User: The target is the terminase small subunit from Comamonas, possibly just one domain of it. Where does my minibinder sit on it?

Target sequence: MNHCRPYEEGETLKDGFDTLDAFTRLHERTGTEDDFLRVSAALNVAMARAADIDQKLVDLIAPSHDVMNALRERYEQTKVMRLTPDEIAPVAEALNYAQTIMDASSPQQMLEAHNTVTRVQAEQARTKAKEKNHAG

Starting binder sequence: MDEKDIDRIVEIFKNALYNNGGIFPPDEKEELYEILSKESLEEQILFKKYMFSTFISILLNKDGDEDEDEKIIRKAIKKLS

Predicted structure:
């Protein structure tokens, strides 16, 4: 059964160009939390899929993960959601690799990558909840 | 994809790049989706692949000029035909 695919008709184009706009807002202007989440999700899904293809692809995307974490931390302090000049190229290159990975992958493979990211995020949320309880 | 649609897509991309700071105006994004909805899902995926990569490359490349960028955009679109 192939329902719940992230790349159903029309959704692929809209998702891609919405991601491009989100990146451009983080790059050229001040973005929103939604812009951050959209770019982060694209990079995370691509990295999950890359792990099934070749570790070298994961390594090519990984620097963008560090950049996005730095942006998140900076946003918590400044409330400005903007990439610094040094951060732009790593994110842009990783998004290019993400597009190439998606092009090399079937819709089912991308669905599996999306499901992997969702599972990892749920595990992280449970872990964070446990840490709060122990602290509290 | 006919030549009129290709010309319009190129115009939308150039407007985003040179007149709107790299952002696609919402009405032009809807027009882009409408043009591309006539193509198969596979062609829509390929369009996203080539144009996303092409757009980012142009956005980051300060040495390009508008005429050269247009040639690159047209070349990417024609790979879909």
């Amino acid at each position: 059964m192939n329902h719940c695919r992230p790349y159903e008709e029309g959704e692929t184009l809209k998702d891609g160009f919405d991601t491009l706009d989100a990146f451009t807002r983080l790059h050229e202007r001040t973005g929103t939390e939604d812009d951050f989440l959209r770019v982060s999700a694209a990079l995370n899904v691509a990295m999950a899929r890359a792990a099934d293809i070749d570790q070298k692809l994961v390594d090519l995307i990984a620097p963008s993960h560090d950049v996005m974490n730095a942006l998140r931390e900076r946003y918590e302090q400044t409330k400005v959601m903007r990439l610094t000049p040094d951060e732009i190229a790593p994110v842009a290159e990783a998004l290019n690799y993400a597009q190439t990975i998606m092009d090399a992958s079937s819709p089912q493979q991308m669905l599996e990558a999306h499901n992997t990211v969702t599972r990892v995020q749920a595990e992280q949320a449970r872990t964070k909840a446990k840490e709060k309880n122990h602290a509290g | 994809m006919d030549e009129k649609d290709i010309d319009r897509i190129v115009e939308i991309f150039k407007n985003a790049l040179y007149n709107n700071g790299g952002i696609f105006p919402p009405d032009e994004k809807e027009e882009l989706y409408e043009i591309l909805s006539k193509e198969s899902l596979e062609e829509q995926i390929l369009f996203k692949k080539y144009m996303f990569s092409t757009f980012i490359s142009i956005l980051l490349n300060k040495d390009g000029d508008e005429d050269e960028d247009e040639k690159i955009i047209r070349k990417a679109i024609k790979k879909l035909s």

Model: It covers a mostly helical surface, where target L13, F17 and L20 form a hydrophobic strip bordered by polar residues such as D18, D21 and Q99. The binder lays its third helix along this strip, while its other two helices and the loop between them gather around target F17. All structures and binding effects discussed here come from computation, and none is an experimental measurement.

User: What does F52→M do in the binder?

Model: Predicted binding is far weaker. In the third helix, binder F52 rests against target G16, L20, L95 and Q99, whereas the methionine mutant cannot be placed reliably. A flexible chain may be a poor substitute for a broad ring bridging those residues. The starting sequence remains the working design.

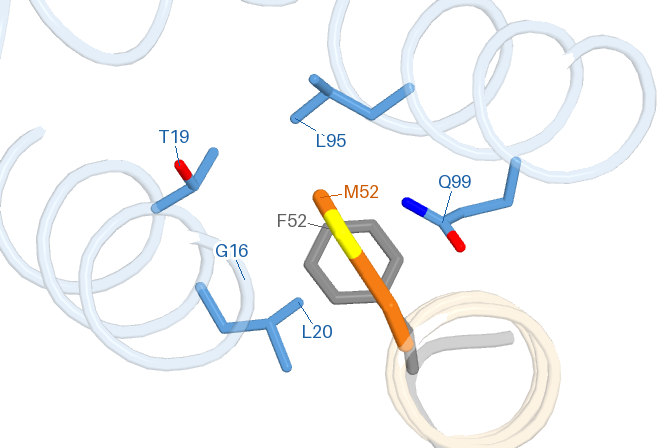
F52→M is shown with the old side chain in gray, the new one in orange, and target G16, T19, L20, L95 and Q99 in blue. Dashes in these pictures mark polar contacts in a single prediction; some don't hold up in repeat predictions, and the text doesn't count them.

User: And K49→Y?

Model: This mutant is predicted to bind worse, so K49 stays. The lysine only grazes target D103, and with tyrosine the binding arrangement is uncertain. Losing a positive charge near that aspartate is a possible cause.

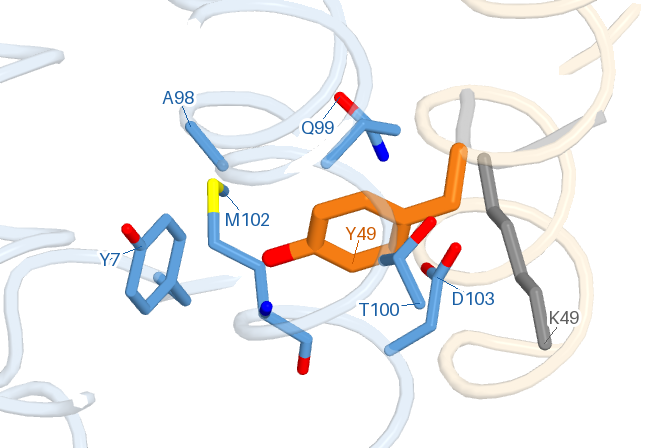
K49→Y is laid onto the earlier design's pose, near target Y7, Q99, M102 and D103.

User: How does F55→K fare?

Model: It is a large predicted loss and is dropped. Binder F55 lies against target L20, and the lysine mutant has no dependable pose. A charge is probably hard to accommodate beside that leucine.

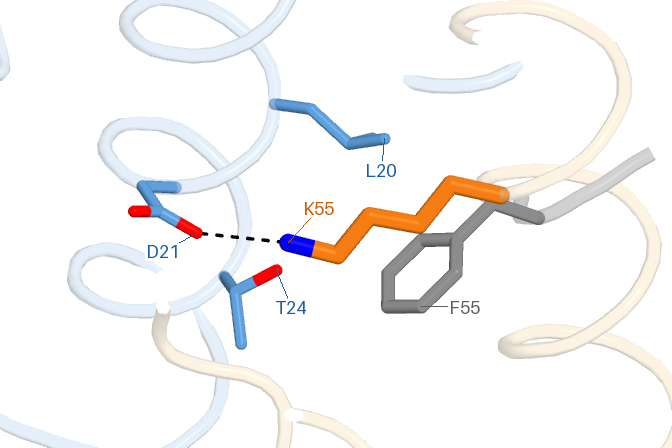
F55→K is shown with target L20, D21 and T24.

User: What about F55→H?

Model: Predicted binding is stronger, and this mutant becomes the working design. Histidine keeps the contact with target L20. Elsewhere, binder F24 now presses against target D21, while binder F52 loses target G16. Histidine may suit the edge of the strip because it is still a flat ring, but smaller, more polar and usually uncharged.

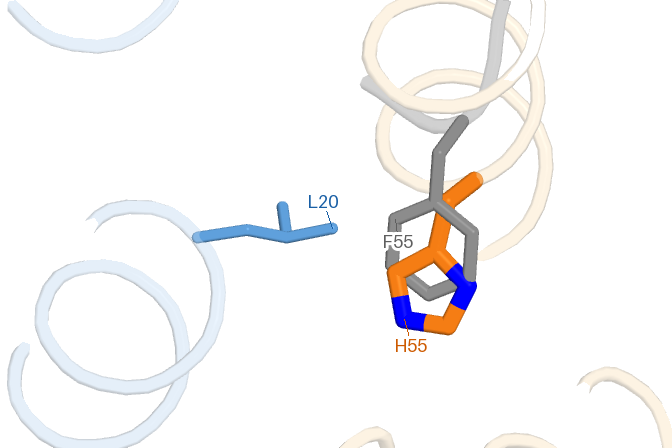
F55→H is shown beside target L20.

User: What happens with Y33→F?

Model: Predicted binding is essentially unchanged, so Y33 stays. Either ring reaches from the second helix to target L13, K14 and F17, suggesting that the hydroxyl adds little. Binder I56 picks up target A92, while binder F24 loses its packing against target D21.

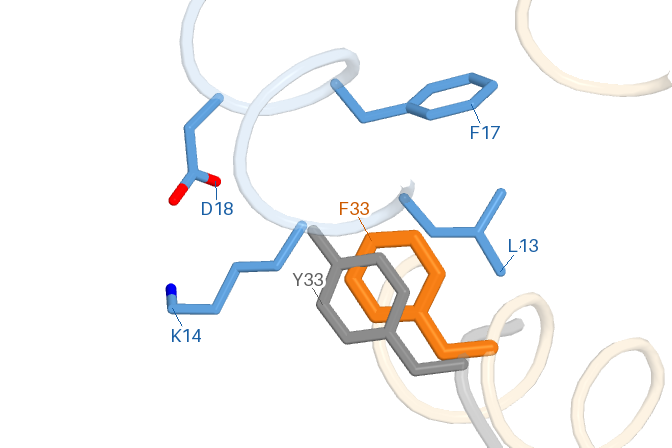
Y33→F is shown with target L13, K14, F17 and D18.

User: And G21→R, in the binder's loop?

Model: The two are about level by the score, and glycine is retained. It only skims target T24 and E28. Arginine brings its positive charge close to target R29, where repulsion might cancel any benefit of a longer side chain.

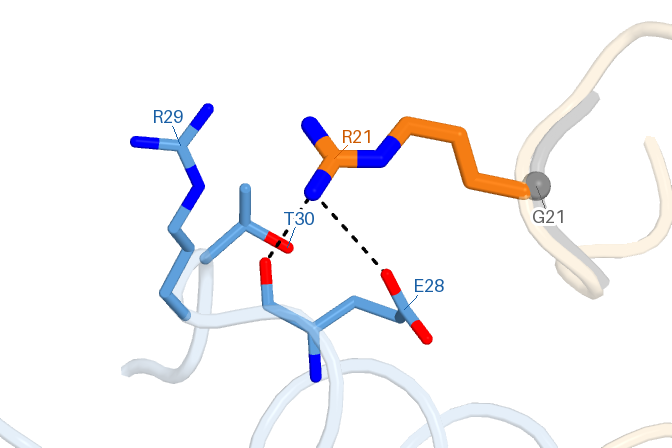
G21→R is shown near target E28, R29 and T30.

User: What does L36→M do?

Model: It gives a predicted gain and joins H55 in the working design. Both side chains contact target L13 from the second helix, and in the mutant binder F47 also gains contact with that leucine. Methionine's flexibility may let these hydrophobic neighbours fit together more closely.

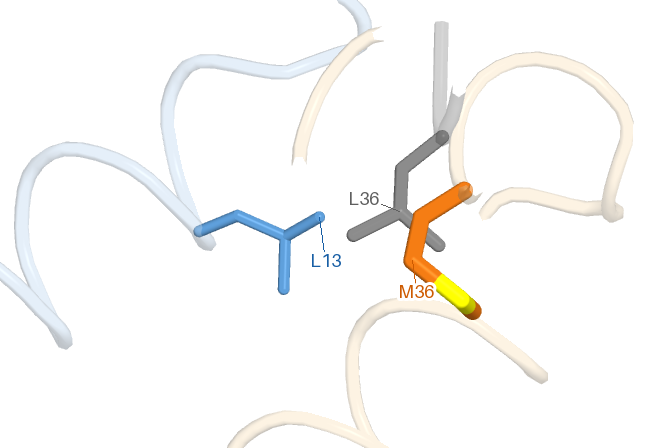
L36→M is shown beside target L13.

User: How about Q44→N?

Model: It is predicted to bind about as well and is not kept. In the working design, Q44 lightly brushes target G10 and L13, and the shorter asparagine brushes only L13. Binder K29 and F52 gain target F17, but binder K48 loses target G16, and F52 loses target L95 and Q99. These shifts may offset one another.

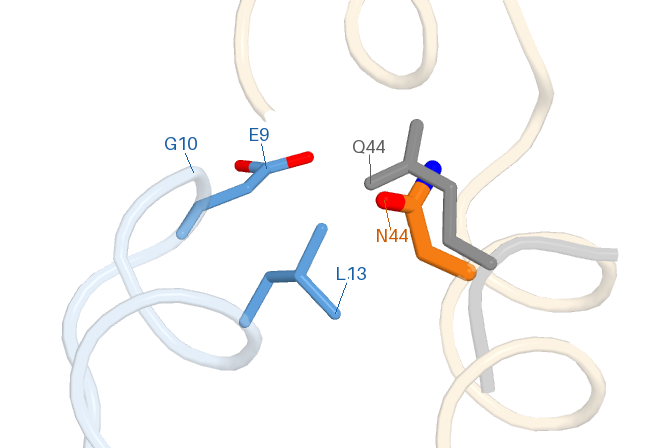
Q44→N is shown with target E9, G10 and L13.

User: And F47→L?

Model: There is no clear predicted gain or loss, so F47 stays. Its ring spans target L13 and F17 from the third helix, while leucine reaches only L13. Neighbours seem to compensate: binder K29 replaces binder Y33 against target F17, binder M51 replaces binder K48 against target G16, and Y33 forms a hydrogen bond to the backbone of target G10.

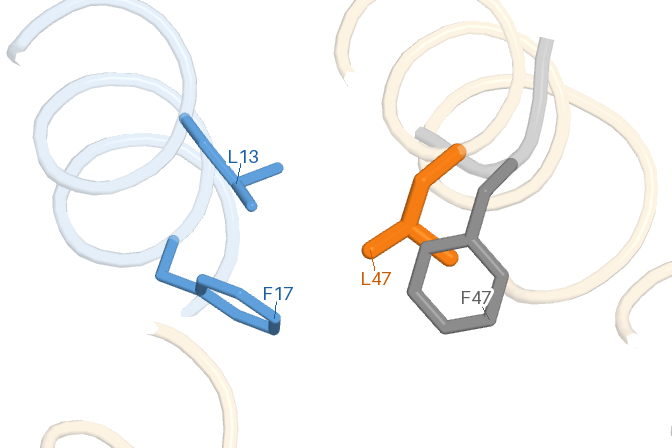
F47→L is shown with target L13 and F17.

User: What is the result of K48→W?

Model: The mutant is far inferior by the score and is set aside. Binder K48 runs along target T12, L13, G16 and Q99 and forms a salt bridge with target D103. Tryptophan adds target F17 but gives up T12 and the salt bridge, and binder F52 loses target Q99. The site appears to favor a slender chain with a positive tip over aromatic bulk.

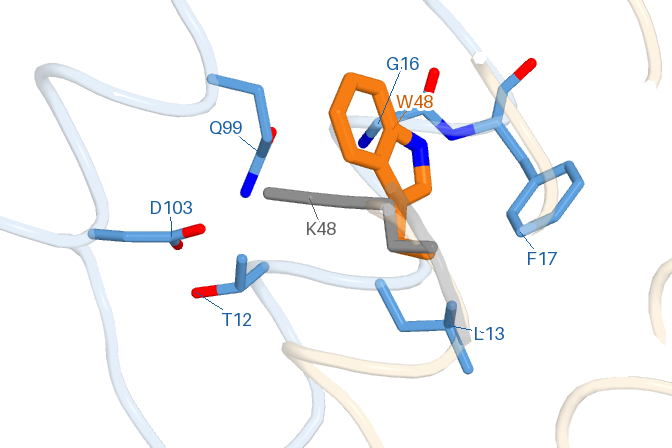
K48→W is shown among target T12, L13, G16, F17, Q99 and D103.

User: What about K29→L?

Model: Predicted binding hardly moves, and K29 remains. This second-helix lysine forms salt bridges with target D18 and D21. Leucine trades them for contact with target F17, which binder Y33 then loses. Salt bridges must compete with water, so hydrophobic contact may be a fair exchange here.

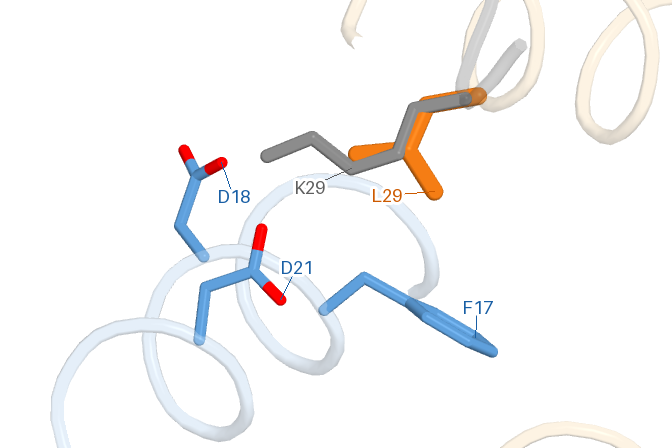
K29→L is shown with target F17, D18 and D21.

User: And M51→F?

Model: Predicted binding is weaker, so methionine is kept. Binder M51, in the third helix, scarcely reaches target F17. Phenylalanine makes fuller contact, but binder F13 loses its own contact with F17. The added ring may crowd a spot that is already well covered.

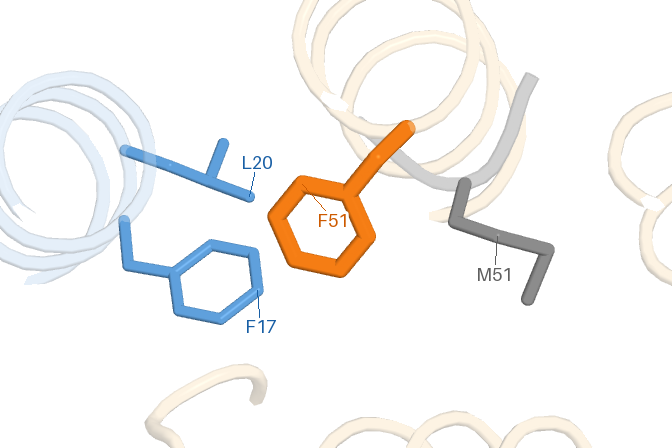
M51→F is shown with target F17 and L20.

User: How does L41→Q compare?

Model: It is about equal by the score and is not carried forward. Binder L41, early in the third helix, has no consistent partner on the target. Glutamine reaches target E9, but this peripheral contact seems to be worth little.

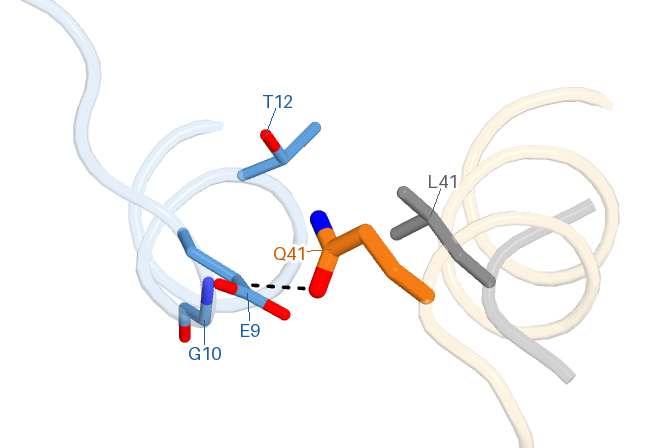
L41→Q is shown near target E9, G10 and T12.

User: What does H55→S do?

Model: It is a predicted loss, and H55 stays. Serine still touches target L20, and binder F24 regains its packing against target D21, but binder Y33 loses target F17 and binder K48 loses target Q99. Taken with phenylalanine and lysine, this suggests that the position favors a somewhat polar ring, with serine probably too small to cover L20 as well.

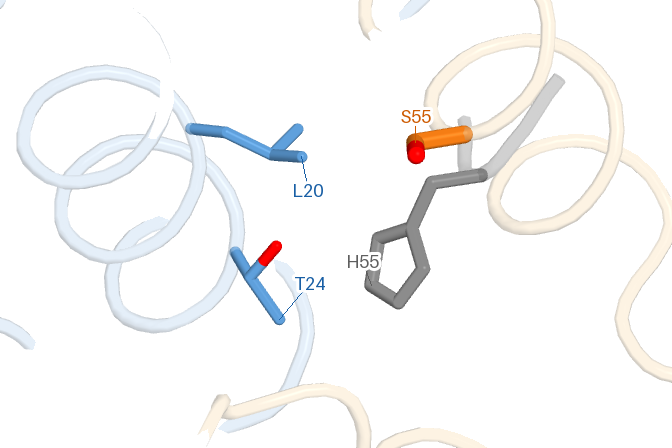
H55→S is shown with target L20 and T24.

User: And S37→A?

Model: Predicted binding is much the same, so serine remains. Binder S37, in the second helix, makes no lasting target contact, and alanine only just reaches target E9. Neither seems to contribute much to the interface.

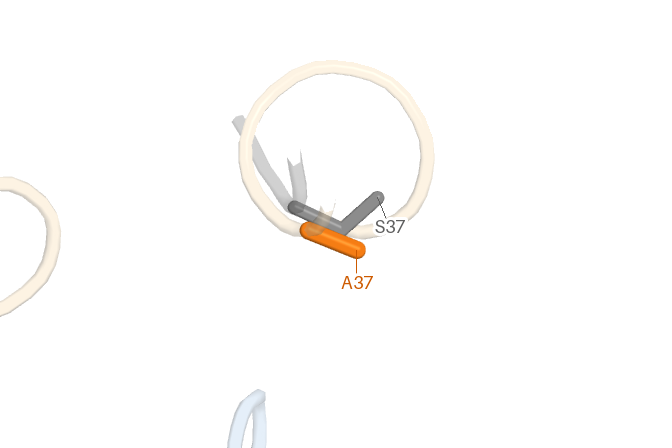
S37→A is shown with no target residue close enough to be drawn.

User: What happens with S53→P?

Model: This mutant is predicted to bind better and becomes the working design. Serine and proline both merely graze target N96. Binder K29 and F52 gain target F17, while binder K48 loses packing against target G16 and Q99, and F52 loses target L95. These contacts do not clearly explain the gain. Proline often bends a helix and might reposition the third one, but that is conjecture.

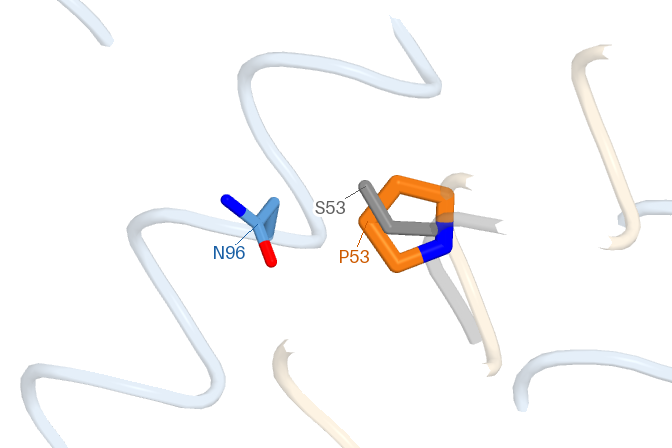
S53→P is shown beside target N96.

User: Which design comes out best overall?

Model: The one carrying L36→M + S53→P + F55→H. Its predicted binding is far stronger than that of the start, and its interface is modelled with confidence.

Final binder sequence: MDEKDIDRIVEIFKNALYNNGGIFPPDEKEELYEIMSKESLEEQILFKKYMFPTHISILLNKDGDEDEDEKIIRKAIKKLS

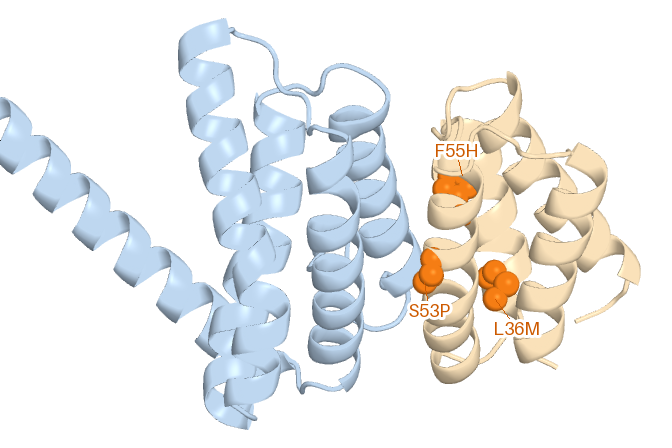
The whole final complex is shown with the target in pale blue, the binder in pale orange, and the side chains that differ from the start as orange spheres.

User: So what does this target want from a binder?

Model: The predictions favor a closely fitted hydrophobic cover for the central strip. Binder Y33, M36 and F47 meet target L13, with methionine preferred to leucine at 36. Binder F13, F24, L32, Y33, F47 and F52 surround target F17, and binder F52, H55 and I56 cover target L20. Among the residues tried, the preferences are phenylalanine at 52, proline at 53 and histidine's compact polar ring at 55.

Around the strip, the predictions favor lysines facing acidic residues. The clearest case is binder K48, which pairs with target D103 and hydrogen bonds to target T12 and Q99. Binder K49 is also preferred to tyrosine, whereas the salt bridges of binder K29 can be traded for hydrophobic contact.

The predictions argue against methionine at binder position 52, lysine or serine at 55, and the bulky aromatics tried at 48, 49 and 51. The substitutions tried at binder positions 21, 33, 37, 41, 44 and 47 make little predicted difference.